The target is a DUF6898 domain-containing protein from Rhodospirillales, and the sequence shown may be just one domain of it.

Target sequence: MAGDIDVGEVLFEFIRVGNAVKVTAFHVPTLTEISIVGARGASEAHLKLLGLKRLEYVLAKQRGEG

The starting design is an 83-residue minibinder: QKYVIISVSSDGGKRSEGELREIFERLLSVFRRAARRMGLRERRRLALRLMRIFRRALEENDDPDARELYREFRSKLERIVEQ

Backbone model:
Amino acid sequence: MAGDIDVGEVLFEFIRVGNAVKVTAFHVPTLTEISIVGARGASEAHLKLLGLKRLEYVLAKQRGEG
Amino acid sequence: QKYVIISVSSDGGKRSEGELREIFERLLSVFRRAARRMGLRERRRLALRLMRIFRRALEENDDPDARELYREFRSKLERIVEQ
Repeated sequence: MAGDIDVGEVLFEFIRVGNAVKVTAFHVPTLTEISIVGARGASEAHLKLLGLKRLEYVLAKQRGEG
Repeated sequence: QKYVIISVSSDGGKRSEGELREIFERLLSVFRRAARRMGLRERRRLALRLMRIFRRALEENDDPDARELYREFRSKLERIVEQ
């Protein structure tokens, strides 16, 4: 495919647990979910980028591109 | 790239009815688009995930209107799952 994961929706959740934030990125078309853990004070934008990057890696592996 | 972003926080406080309705419609729209290409098992998985996300968005709202909104959301998703 020309684009990596340029189709479909991704749902992010930020769940605070103590001094940590669990960030879940869920790719709707494939029902693929990843999670990362960050510090509670970390930038939400940065956590989204990290979550998206990990999600894209997993999706590429599922397609055999990796 | 096109992404739908839903943020849920356990200590983010109570959401307004307008905010809840926006989340409701966005999640429902996501489900309707995705469900068309899914079998029953996948539709059930997605519906359960969306219900969990919406319940978290309502977590700090415990009034009767919020409870009814959740029931409405669940009902709409269940109808789509069975079709």

The site centres on the target's strand from E9 to R16, which mixes hydrophobic and charged side chains. Around it lie target F26, V28, L31 and E33, a loop from I5 to G8, and helical residues including L52 and E56. All structures and binding effects here are computed, not measured. Mutations are always in the binder, and each candidate is built on, and compared with, the best design so far.

## Candidate 1

Problem: Binder V4 rests against target E9, and M38 against target L31. What is the expected outcome of V4R+M38L?

Solution: Binding is likely comparable, so the starting design stays. R4 keeps the contact and makes backbone hydrogen bonds to target G8 and V10, while L38 loses steady contact and binder Y3 leaves target L52. Gains and losses may cancel.

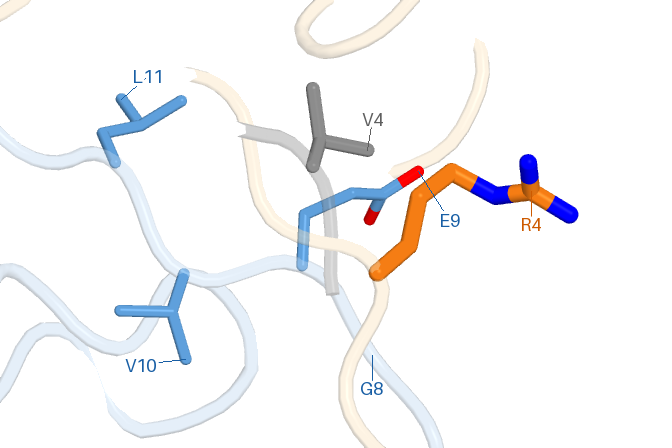
V4R beside target G8, E9 and V10, with the old side chain gray, the new one orange and target residues blue. These views use one predicted model apiece and draw its polar contacts as dashes; the description keeps to bonds found in a majority of the models.

## Candidate 2

Problem: Binder D11 forms a salt bridge with target R16, and L27 grazes target L11. Is D11R+L27A good or bad news?

Solution: Very bad news for predicted binding. R11 instead hydrogen-bonds to the backbone of target R40 and A42, A27 makes no lasting contact, and binder V8 loses its backbone bond to target F14. Reversing the charge beside an arginine may unsettle the strand pairing, though neither mutation is tested alone.

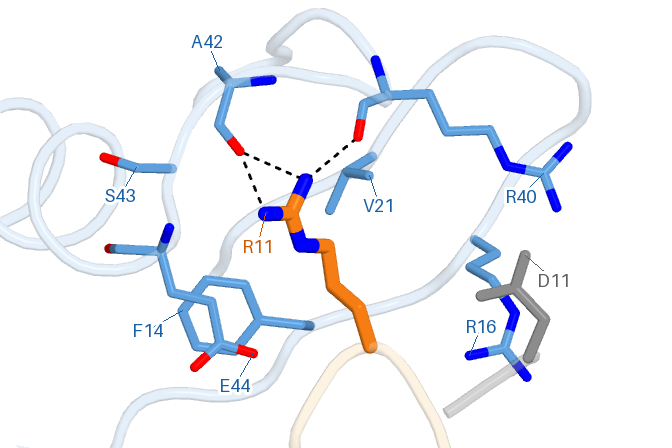
D11R near target F14, R16, R40 and A42, with the old binder laid onto the new pose.

## Candidate 3

Problem: Binder Y3 touches target V10 and L52 and hydrogen-bonds to target E56. D11 pairs with target R16, and A34 brushes target V28. Does Y3W+D11E+A34M send binding up, down or leave it flat?

Solution: Sharply down, in the prediction. W3 adds target V7 and L59, and M34 meets target V28 and P29. E11 keeps the salt bridge but approaches target E44. Repulsion or added bulk could be responsible; the contacts do not settle it.

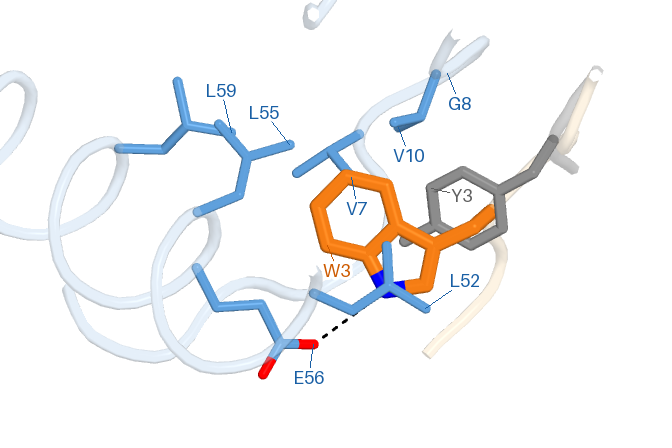
Y3W among target V7, V10, L52, E56 and L59.

## Candidate 4

Problem: Binder S10 skims target R16, M38 touches target L31, and R49 lies on target F26 while pairing with target E33. True or false: S10T+M38L+R49K changes binding very little.

Solution: True, as modelled, and the starting design stays. T10 bonds to the backbone of target F14, while L38 disengages. K49 keeps both partners and adds a salt bridge to target E13, suggesting that lysine can fill this arginine's role.

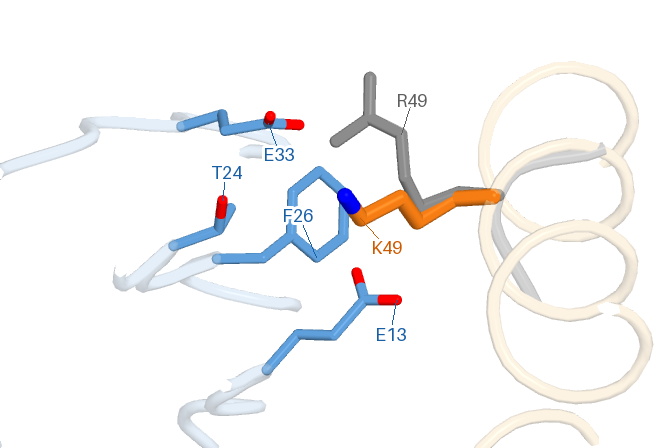
R49K with target E13, F26 and E33.

## Candidate 5

Problem: Binder M38, in a loop, touches target L31, while R52, in the second helix, has no regular partner. Is M38S+R52E a stronger or weaker binder?

Solution: Neither; it is predicted to be about on par and is not kept. Neither new residue holds a contact, so both old side chains appear dispensable.

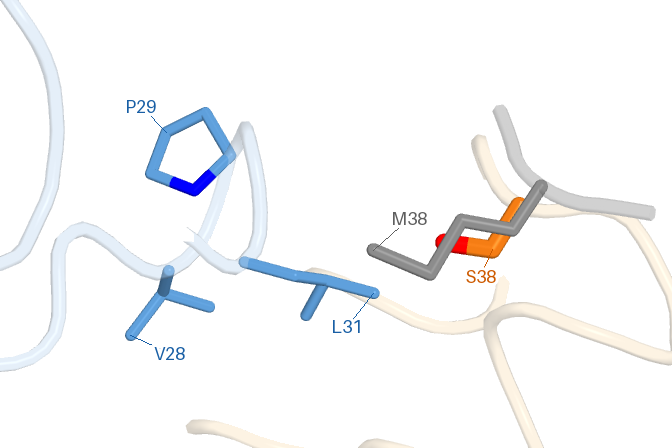
M38S near target V28, P29 and L31.

## Candidate 6

Problem: Binder R56, in the second helix, pairs with target E13 and leans on target I15, while M38 touches target L31. How is binding affected by M38A+R56Y?

Solution: Negatively, by a large predicted margin. A38 loses contact, and Y56 touches both old partners without the salt bridge. Since other replacements of M38 are tolerated, the missing charge is the likelier cause.

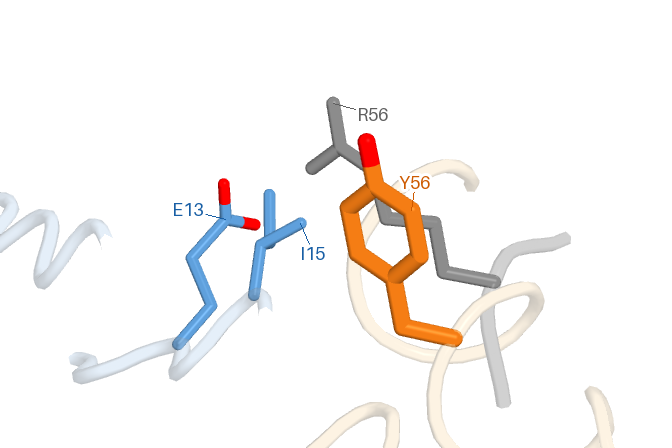
R56Y beside target E13 and I15.

## Candidate 7

Problem: Binder Y3 contacts target V10, L52 and E56, R52 is unengaged, and R56 contacts target E13 and I15. What outcome do you expect from Y3M+R52H+R56F?

Solution: Binding is likely impaired. M3 keeps hydrophobic contacts but lacks the hydrogen bond to target E56, and F56 packs without a salt bridge. H52 hydrogen-bonds to target E13, apparently too little to offset those losses.

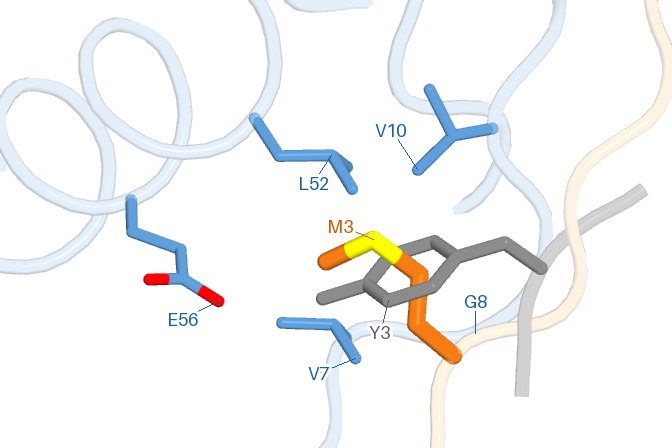
Y3M near target V7, V10, L52 and E56, with the old binder laid onto the new pose.

## Candidate 8

Problem: Binder R33 pairs with target E9, A34 brushes target V28, and R49 contacts target F26 and E33. Would R33H+A34I+R49F be good or bad news?

Solution: Bad news for modelled binding. H33 disengages, I34 meets target E9, and F49 lies against target L11, F26 and E33. Binder R37 takes over the bridge to target E9, but binder V30 and L46 lose packing. Removing positive charges that face acidic residues plausibly contributes.

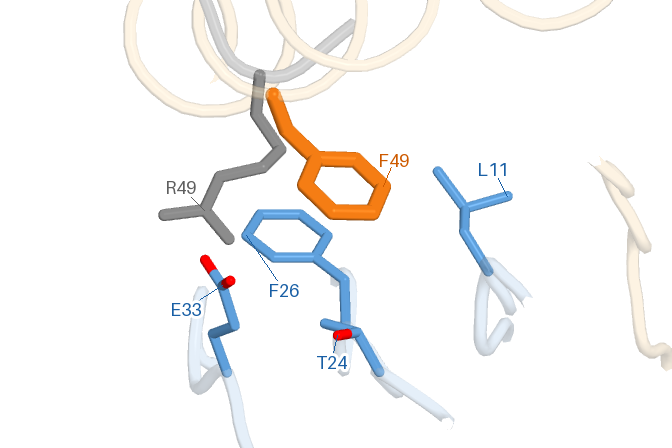
R49F among target L11, F26 and E33.

## Candidate 9

Problem: On the binder's strand, S7 grazes target F12 and F14, and V8 bonds to the latter's backbone. V30, in the first helix, rests on target E9 and V28. Up, down or flat for S7F+V8D+V30K?

Solution: Predicted binding goes far down, and no reliable bound arrangement emerges. New bulk and charge near hydrophobic residues may be hard to accommodate, but there are no trustworthy contacts to confirm this.

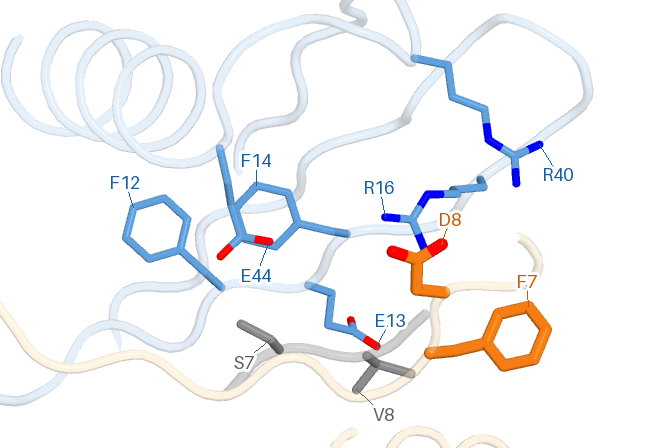
S7F+V8D near target F12, E13 and F14, with the variant laid onto the earlier design's pose.

## Candidate 10

Problem: In the binder's second helix, L46 nestles against target F26, V28 and L31, and L50 skims target L11. True or false: L46W+L50I leaves binding nearly unchanged.

Solution: False; computed binding deteriorates greatly, and the binder cannot be placed with confidence. Tryptophan may be too large for this patch, though L50I could contribute.

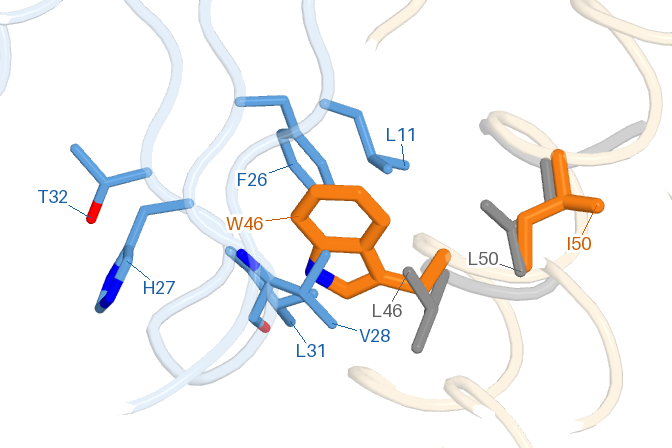
L46W+L50I near target L11, F26, V28 and L31, overlaid on the earlier design's pose.

## Candidate 11

Problem: Binder V30 touches target E9 and V28, and R33 pairs with that same glutamate. Is V30T+R33Y stronger or weaker?

Solution: Much weaker, by prediction, with an uncertain pose. Threonine resembles valine in size but is polar, and tyrosine cannot form the salt bridge. Either change could matter.

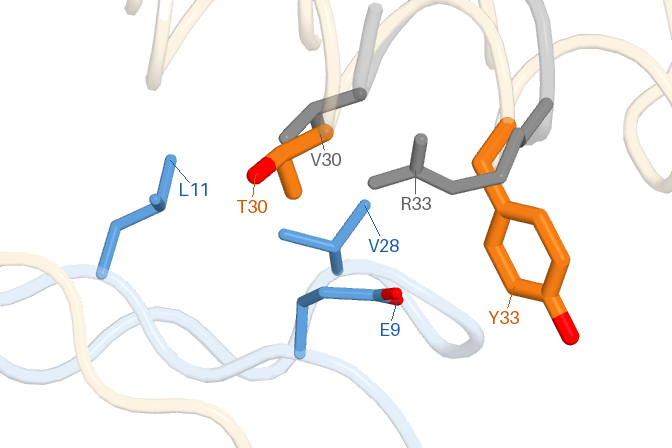
V30T+R33Y with target E9, L11 and V28.

## Candidate 12

Problem: Binder V30 sits against target E9 and V28, and R49 against target F26 and E33. How does V30H+R49K affect binding?

Solution: Very negatively in the model, which finds no dependable placement. R49K is tolerated in candidate 4, so suspicion falls on the larger, more polar histidine.

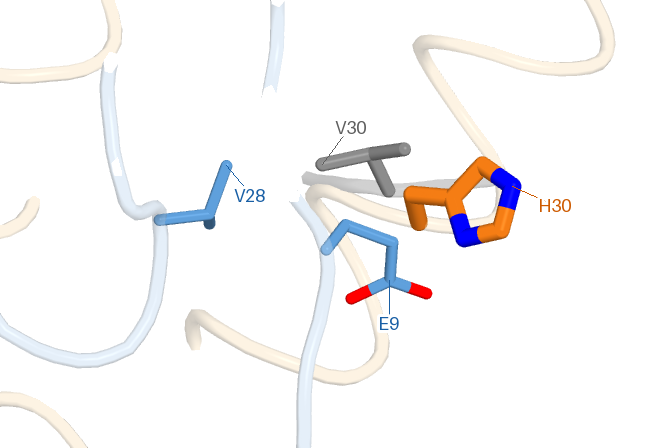
V30H beside target E9 and V28, overlaid on the earlier design's pose.

## Candidate 13

Problem: Binder Q1 lightly touches target I5 and E56, Y3 contacts target V10, L52 and E56, and V30 meets target E9 and V28. Give the expected outcome of Q1R+Y3H+V30R.

Solution: Binding is likely severely impaired, and the pose is unresolved. Every candidate replacing V30 shares this result, suggesting a need for a small hydrophobic residue there, although other mutations always accompany it.

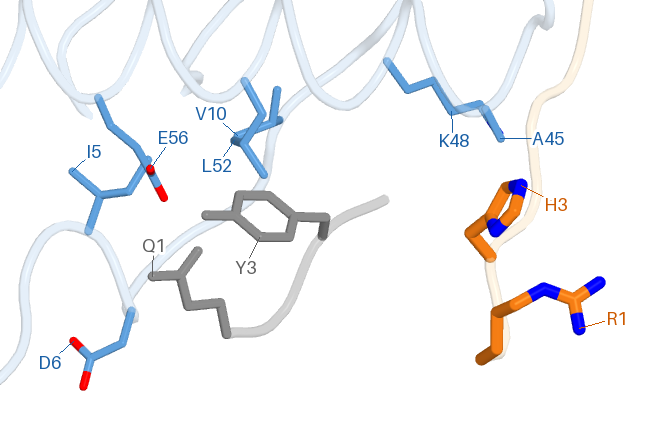
Q1R+Y3H near target I5, V10, L52 and E56, overlaid on the earlier design's pose.

## Candidate 14

Problem: Binder M38 touches target L31, and I53, in the second helix, lies on target L11 and E13. Is M38E+I53L good or bad news?

Solution: Bad news for predicted binding. E38 only grazes target P29 and L31, L53 keeps the same partners, and binder R45 leaves target L31. The added charge or leucine's different branching might be unfavorable; the contacts give no clear answer.

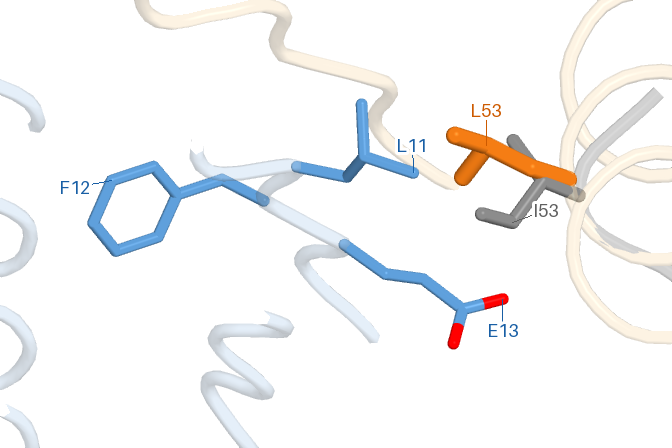
I53L with target L11, F12 and E13.

## Candidate 15

Problem: At the binder's tip, Q1 brushes target I5 and E56, and K2 brushes target D6 and G8. Up, down or flat for Q1S+K2A?

Solution: Flat, as computed, so the starting design remains. S1 bonds to the backbone of target I5 and touches target D6, while A2 makes a backbone bond with target G8. Contacts at a presumably flexible end may be worth little.

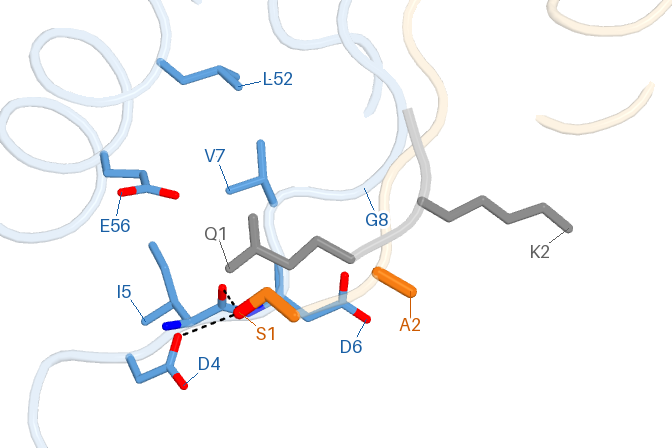
Q1S+K2A beside target I5, D6 and G8.

## Candidate 16

Problem: Binder V8 bonds to the backbone of target F14, R45 touches target L31, and R56 contacts target E13 and I15. True or false: V8E+R45Q+R56E hardly changes binding.

Solution: False; predicted binding deteriorates sharply. E8 keeps its bond and adds contacts with target I15 and R16, and Q45 keeps its partner. E56 loses the salt bridge and nearly all contact. This fits the other losses with R56 replaced, though it is not isolated here.

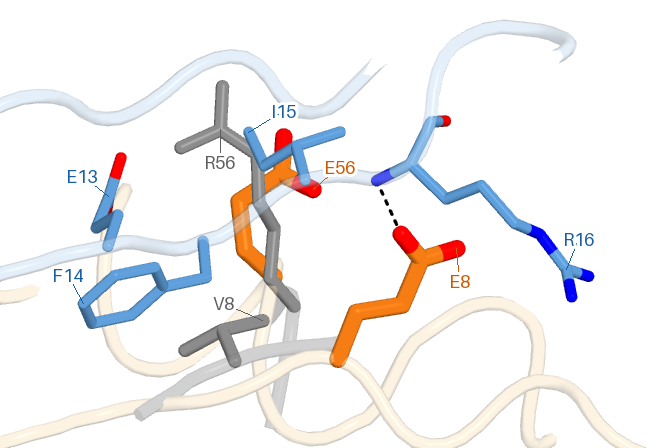
V8E+R56E along target E13, F14, I15 and R16.

## Candidate 17

Problem: Binder V4 rests on target E9, while S9 hydrogen-bonds to target R16 and D11 forms a salt bridge with it. Is V4R+S9D+D11S stronger or weaker?

Solution: Stronger, by prediction, and it becomes the best design so far. R4 forms a salt bridge with target E9 and backbone bonds with target G8 and V10. D9 takes over the bridge to target R16, while S11 bonds to that arginine's backbone and touches target I15. Binder S10 gains a hydrogen bond to target E13. Since candidate 1 includes V4R without a gain, relocating the acid may matter, alone or together with R4.

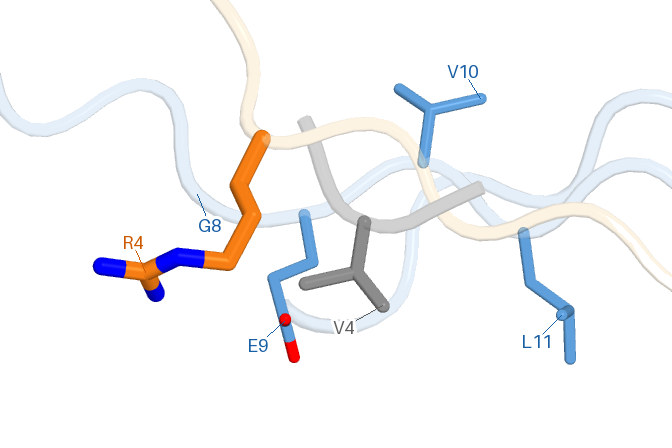
V4R alongside target G8, E9, V10 and L11.

## Candidate 18

Problem: In the updated binder, S7 hydrogen-bonds to target K48, and A34 grazes target V28. How is binding affected by S7A+A34G?

Solution: Positively, in the model, and both mutations are kept. A7 only brushes target F12, F14 and K48, and G34 still grazes target V28. Binder I6 gains contact with target E9, but R4 loses its salt bridge and V30 leaves target V28. These contacts do not explain the gain; perhaps smaller residues let the surfaces settle together.

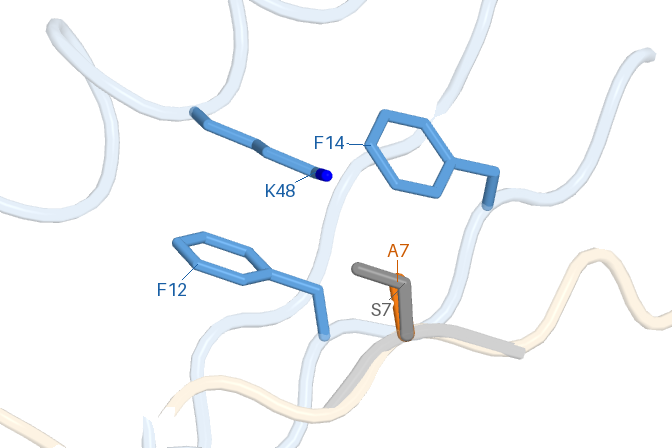
S7A near target F12, F14 and K48.

## What this target wants

The best design overall is candidate 18, carrying V4R+S7A+S9D+D11S+A34G. It is predicted to bind far better than the start, with a confidently modelled interface.

Final sequence: QKYRIIAVDSSGGKRSEGELREIFERLLSVFRRGARRMGLRERRRLALRLMRIFRRALEENDDPDARELYREFRSKLERIVEQ

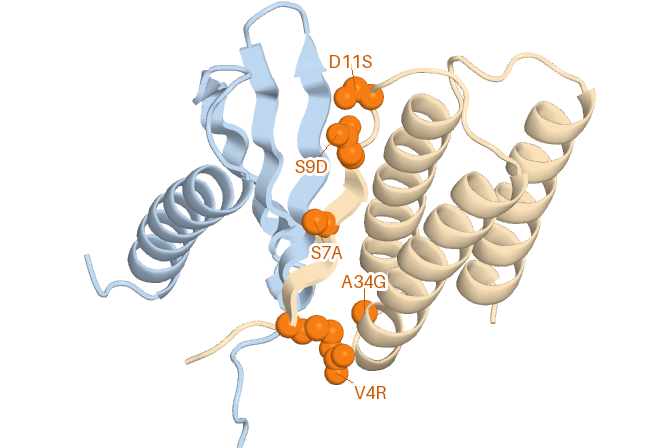
The final complex, with the target pale blue, the binder pale orange and side chains that differ from the start as orange spheres.

The predictions favor a binder strand that pairs its backbone with target G8, V10, F12 and F14, here through binder positions 4, 6, 8 and 10. At one end, binder Y3 covers target V10 and L52. At the other, an aspartate meets target R16, with D9 plus S11 favored in combination with R4. Small residues at binder positions 7 and 34 are favored as a pair.

On the binder's helices, the predictions favor keeping aliphatic V30, L46 and I53, and positive side chains at 33, 49 and 56 facing target E9, E33 and E13 respectively. Binder positions 1, 2, 38 and 52 appear more forgiving. The changes to avoid, all inferred from combined mutations, are polar or charged residues at 30, a bulky ring at 46, a positive charge at 11, and loss of the helical salt bridges, for which aromatic packing appears a poor substitute.